# Redesigning an antibody against acyl-CoA thioesterase

The antibody covers a patch of acyl-CoA thioesterase made of β-strands and the loops beside them, including the stretch at the N terminus. Acidic and basic side chains mingle here with small hydrophobic surfaces. Every structure and outcome below is a computed prediction, with no experimental measurement behind it.

Target: MIEPEQIVERRTEIVFPNDANHHGTLFGGKALAMMDIVAGIAAARAFRRTFVTASMDRIDFRAPIKVGEFAETIARIAKVGRTSVTLEVELWAENPANGERRLATVGTFVMVAVDKDGHPTPLR

Starting Fv: VH: QVQLQQSGPGLVKPSQTLSLTCTVAGGSSDFSDSNYSWIRQPAGKGLEWIGRILNGEWTKYNPSLKSRVTISVDTSKNQFSLRLSSVTAEDTAVYYCARKDSKDPPPLGIMDVWGKGTTVTVSS VL: AIRMTQSPSSLSASVGDRVTITCQASQDIYSDLNWYQQKPGKAPKLLIYVANTLHTGVPSRFSGSGFGTDFTFTISSLQPEDIATYYCQQRDNGLRTFGQGTKLEIK

Numbering runs sequentially along each chain, and antibody residues are marked heavy or light. At the outset, both chains converge on target E5, while the heavy chain also covers target A78 to V80 and the light chain reaches target R10, R76 and W92. Each candidate is made from the baseline, the best design so far, and judged against it.

## Light G94→L

The light G94→L variant is predicted to bind less strongly. The glycine, in CDR-L3, only grazes target P4 and E5, and the leucine version cannot be placed reliably on the target. The starting interface may not accommodate the extra bulk, and the baseline is unchanged.

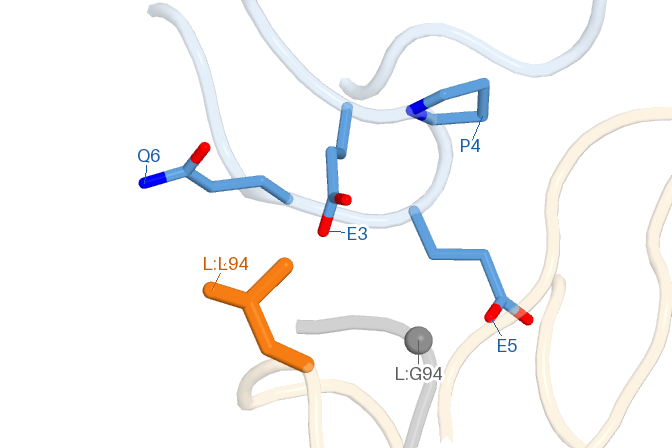
Light G94→L near target E3, P4, E5 and Q6, with the old side chain gray, the new one orange and target residues blue. In every panel, a dashed line is a polar contact in that particular model; a bond that most other predictions lack is treated as absent in the text.

## Heavy S34→D, N35→W and K100→R

Together, heavy S34→D, N35→W and K100→R are expected to strengthen the complex. In CDR-H1, the tryptophan keeps the asparagine's hydrogen bond to target E5 and adds a broad ring against it, while position 34 has no lasting contact before or after. In CDR-H3, the lysine sat near the like charge of target R58, whereas the arginine forms a salt bridge with target E88.

Elsewhere, heavy K103 and D104 lose their backbone hydrogen bonds to target R58, and light S31 gains a hydrogen bond to target R101. Better packing and charge pairing plausibly explain the gain, though no substitution can be credited alone. All three enter the baseline.

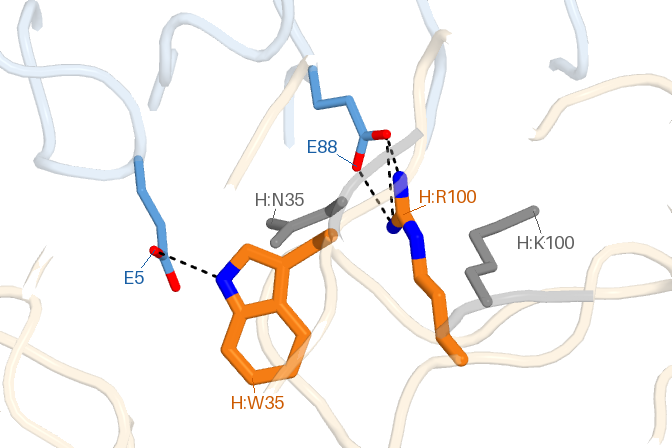
Heavy N35→W and K100→R with target E5 and E88.

## Heavy S102→D

The sequence containing heavy S102→D is predicted to bind more loosely. This CDR-H3 serine just brushes target R58, and the aspartate finds no stable partner. So small a change in contacts does not explain the loss. The serine stays.

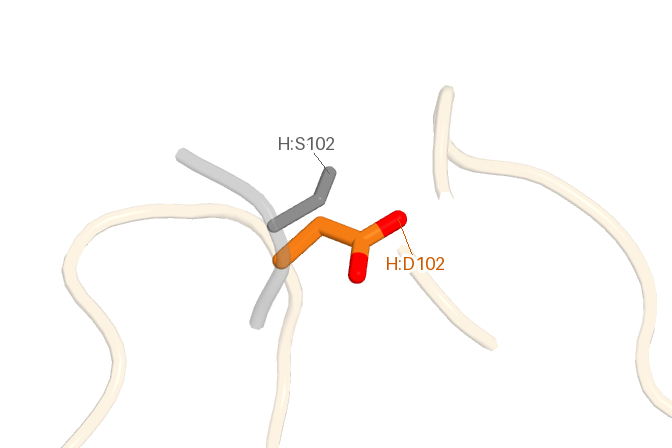
Heavy S102→D, with no target residue near enough to draw.

## Light G94→L on the current baseline

Light G94→L outperforms the current baseline in predicted binding. The glycine only skims target Q6, but the leucine rests against target E3, E5 and Q6, whose side-chain methylenes can offer it nonpolar surface. Heavy N55 also gains a hydrogen bond to the backbone of target A78.

This is the substitution that lost ground in the starting design. The intervening heavy-chain changes may have settled the interface so that a leucine fits. It is carried forward.

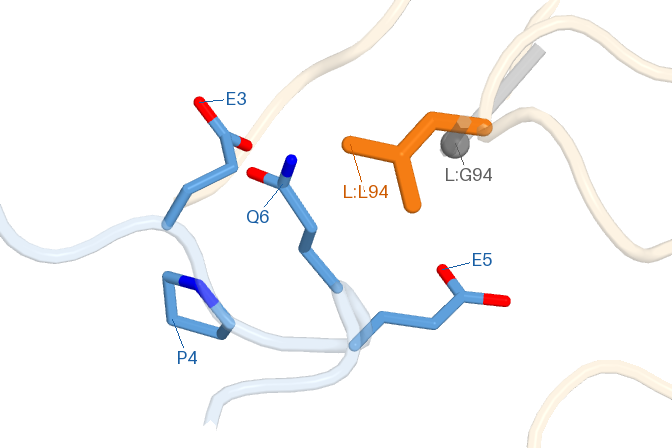
Light G94→L beside target E3, P4, E5 and Q6.

## Heavy S32→Q, W35→K and K103→W

With heavy S32→Q, W35→K and K103→W, predicted affinity falls sharply. No dependable binding geometry emerges. Heavy S32 and K103 had no persistent contacts, so suspicion falls on the loss of heavy W35: lysine could pair with target E5 but cannot reproduce the ring's packing. That remains an inference, and the set is dropped.

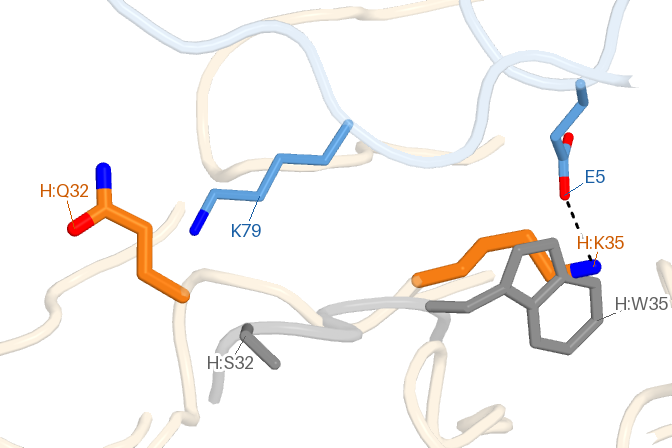
Heavy W35→K and S32→Q with target E5 and K79.

## Heavy D104→Y with light Y30→E and R91→L

The variant carrying heavy D104→Y, light Y30→E and light R91→L is predicted to bind far less strongly. In the baseline, heavy D104 lies near target D60 and light R91 near target R76, both like-charge pairings that one might want to remove. But light R91 also forms a salt bridge with target E90, and light Y30, in CDR-L1, lies against target R10. Giving up that bridge and ring may outweigh any relief, although the complex is too uncertain to tell. The baseline stands.

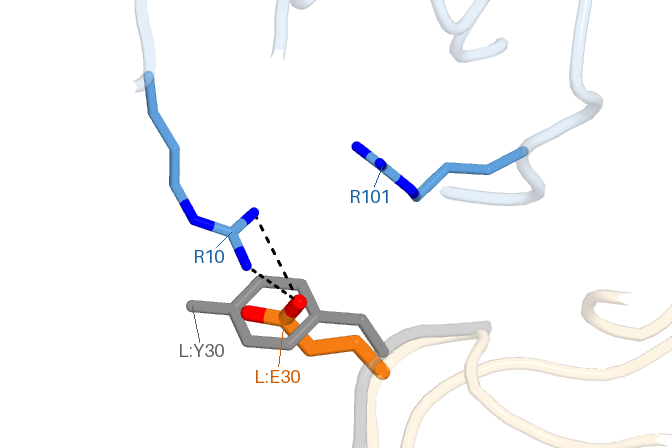
Light Y30→E with target R10 and R101.

## Heavy L54→F, N55→L and G109→K

Heavy L54→F, N55→L and G109→K are expected to weaken the complex greatly. In CDR-H2, L54 contacts target P4, while N55 lies along target K79 and hydrogen-bonds to the backbone of target A78. A leucine side chain cannot make that bond. Phenylalanine may crowd its neighbours, as may a lysine where the CDR-H3 glycine grazed target E5. Without a trustworthy model these possibilities cannot be separated, and none of the substitutions is kept.

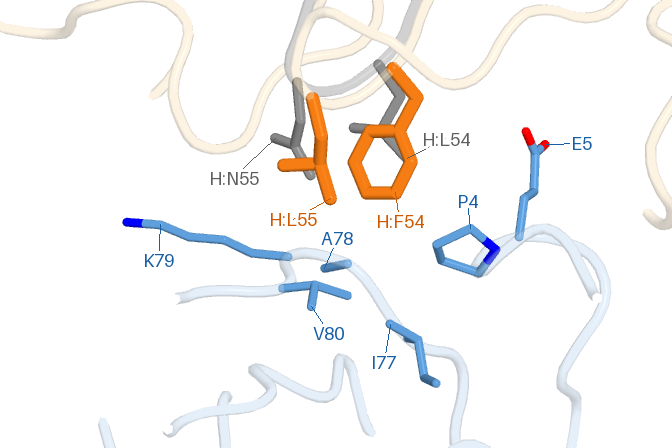
Heavy L54→F and N55→L with target P4, E5 and I77 to V80.

## Heavy R100→T and P107→Y with light N52→D

The sequence containing heavy R100→T, heavy P107→Y and light N52→D is predicted to bind much more loosely. Threonine cannot replace the salt bridge from heavy R100 to target E88. Light N52, in CDR-L2, hydrogen-bonds to the backbone of target R101, and aspartate lacks its amide donor. Heavy P107 only brushes target E88, E90 and L103, but may shape CDR-H3. Any of these could explain why the variant finds no convincing placement, and it is set aside.

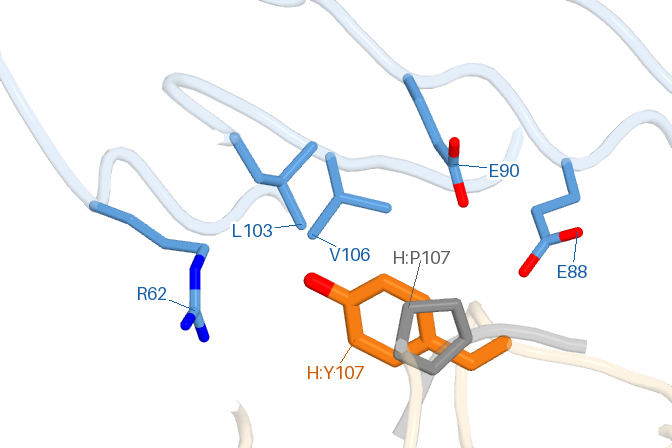
Heavy P107→Y among target R62, E88, E90, L103 and V106.

## Heavy P107→W with light D32→G and R91→H

Heavy P107→W with light D32→G and R91→H falls far below the baseline in predicted binding. Glycine removes the salt bridge from light D32 to target R76, and histidine, shorter than arginine and mostly neutral, is a poor replacement opposite target E90. A large ring again displaces the proline, and again the complex is unresolved, though neither candidate isolates that change. The baseline is retained.

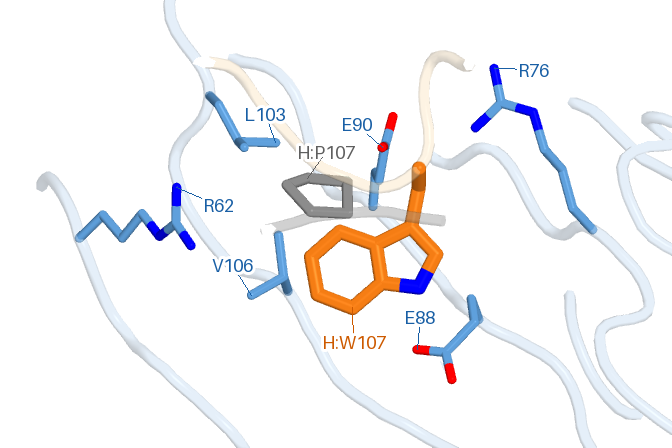
Heavy P107→W among target R62, R76, E88, E90, L103 and V106.

## Heavy L108→H

Heavy L108→H sharply lowers predicted affinity. This CDR-H3 leucine nestles against target E5 and A78, with a backbone hydrogen bond to target E88. With histidine as the only change, the binding mode becomes uncertain. A flat, polar ring probably fits this spot poorly and may disturb the backbone bond too. The leucine stays.

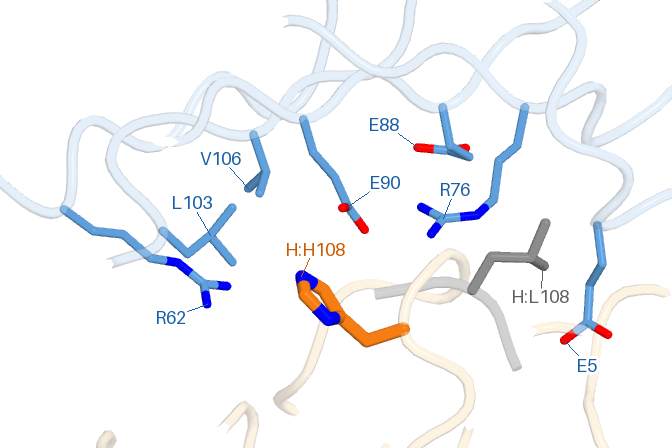
Heavy L108→H with target E5, R62, R76, E88, E90, L103 and V106.

## Light R96→K

The light R96→K variant is predicted to bind more strongly. Both side chains form a salt bridge from CDR-L3 to target E5, so the contacts do not explain the gain. Perhaps lysine's smaller charged group fits more easily where heavy W35, R52 and L108 and light L94 also gather. It joins the baseline.

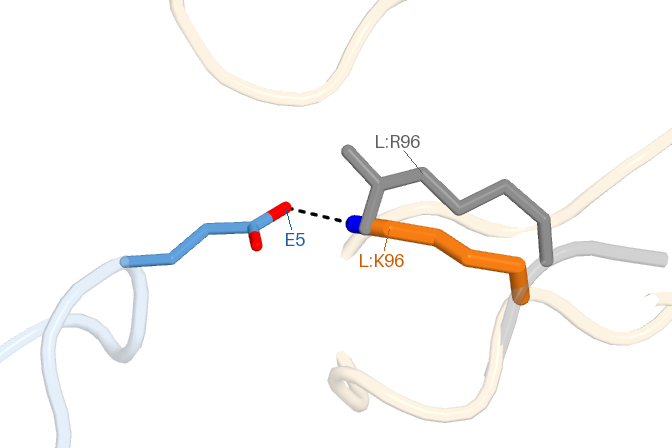
Light R96→K and target E5.

## Light Y49→Q

Light Y49→Q is expected to weaken the complex considerably. This framework tyrosine hydrogen-bonds to target R62, which the glutamine hardly reaches. Glutamine can form hydrogen bonds, so what is missing is probably the length and rigidity of the ring. The tyrosine is kept.

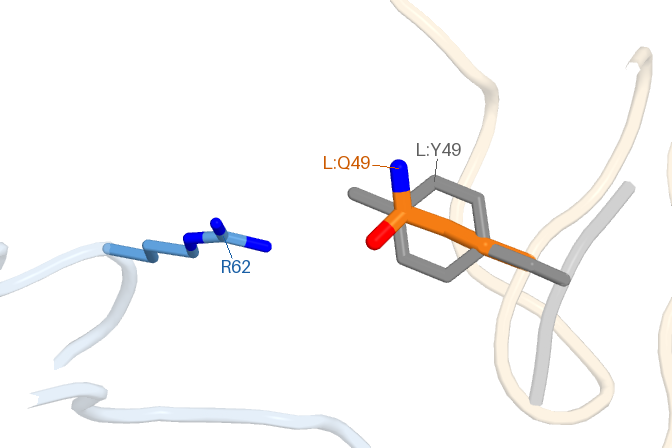
Light Y49→Q and target R62.

## Heavy D33→E

The sequence containing heavy D33→E is predicted to bind about as tightly as the baseline. The CDR-H1 aspartate lies against target K79 and forms a salt bridge with it, whereas the longer glutamate holds no consistent contact. The bridge may therefore contribute little, as is common when water competes for the charges. The baseline keeps its aspartate.

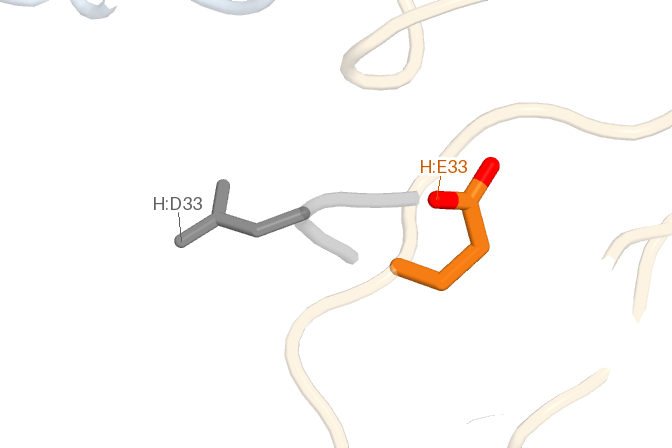
Heavy D33→E, with the old binder laid onto the new pose and no target residue near enough to draw.

## Heavy W58→Y and G109→Y with light Y30→E

Heavy W58→Y and G109→Y with light Y30→E greatly underperform the baseline in predicted binding. Heavy W58, in CDR-H2, spans hydrophobic target I2, P4 and V80, which a smaller tyrosine may cover less well. Heavy position 109 again gains bulk near target E5, and light position 30 again loses its ring against target R10. The variant cannot be positioned with confidence, so the blame is unassigned and the set is discarded.

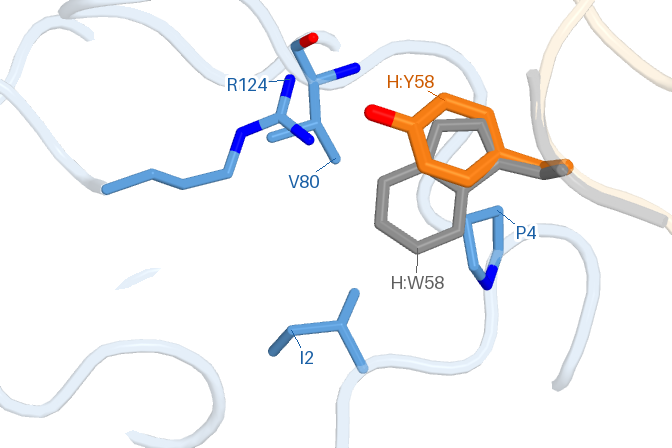
Heavy W58→Y near target I2, P4, V80 and R124, with the variant laid onto the earlier design's pose.

## Heavy S102→D with light Y30→H and D32→E

With heavy S102→D, light Y30→H and light D32→E, predicted affinity drops steeply. The histidine still rests against target R10, and the glutamate keeps the salt bridge to target R76 while adding packing and a salt bridge with target R10. Heavy position 102 stays out of steady contact. These interactions do not account for the decline, although heavy S102→D was unfavorable by itself earlier. The baseline is unchanged.

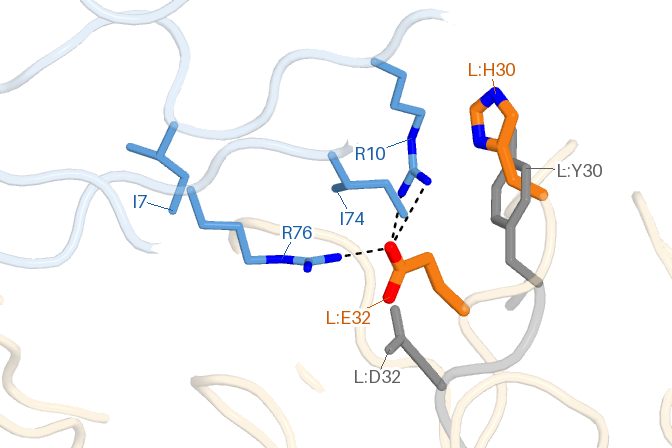
Light D32→E and Y30→H with target I7, R10, I74 and R76.

## The resulting design and what the target wants

The best design carries heavy S34→D, N35→W and K100→R with light G94→L and R96→K. It is predicted to bind far better than the start, through a confidently modelled interface.

Final Fv: VH: QVQLQQSGPGLVKPSQTLSLTCTVAGGSSDFSDDWYSWIRQPAGKGLEWIGRILNGEWTKYNPSLKSRVTISVDTSKNQFSLRLSSVTAEDTAVYYCARRDSKDPPPLGIMDVWGKGTTVTVSS VL: AIRMTQSPSSLSASVGDRVTITCQASQDIYSDLNWYQQKPGKAPKLLIYVANTLHTGVPSRFSGSGFGTDFTFTISSLQPEDIATYYCQQRDNLLKTFGQGTKLEIK

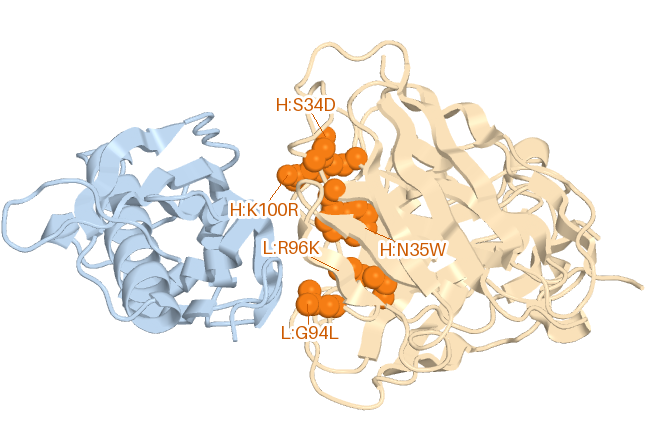
The whole final complex, with the target pale blue, the binder pale orange and side chains that differ from the start as orange spheres.

The predictions favor surrounding target E5 with positive charge, from heavy R52 and light K96, and with packing, from heavy W35, heavy L108 and light L94. Leucine at light 94 helps only once the heavy-chain substitutions are present. Along the strands, the favored design matches charges: heavy R100 with target E88, light R91 with target E90, and light D32 with target R76. The pairing of heavy D33 with target K79 appears more dispensable.

Single substitutions give the clearest support for keeping an aliphatic side chain at heavy 108 and a tyrosine at light 49, and for avoiding aspartate at heavy 102. Combined substitutions argue more tentatively for keeping the rings of heavy W58 and light Y30, over the target's hydrophobic patch and R10 respectively, and the amides of heavy N55 and light N52, which bond to its backbone. They also caution against bulk at heavy 107 and 109, and against removing a like-charge neighbour at the cost of a salt bridge.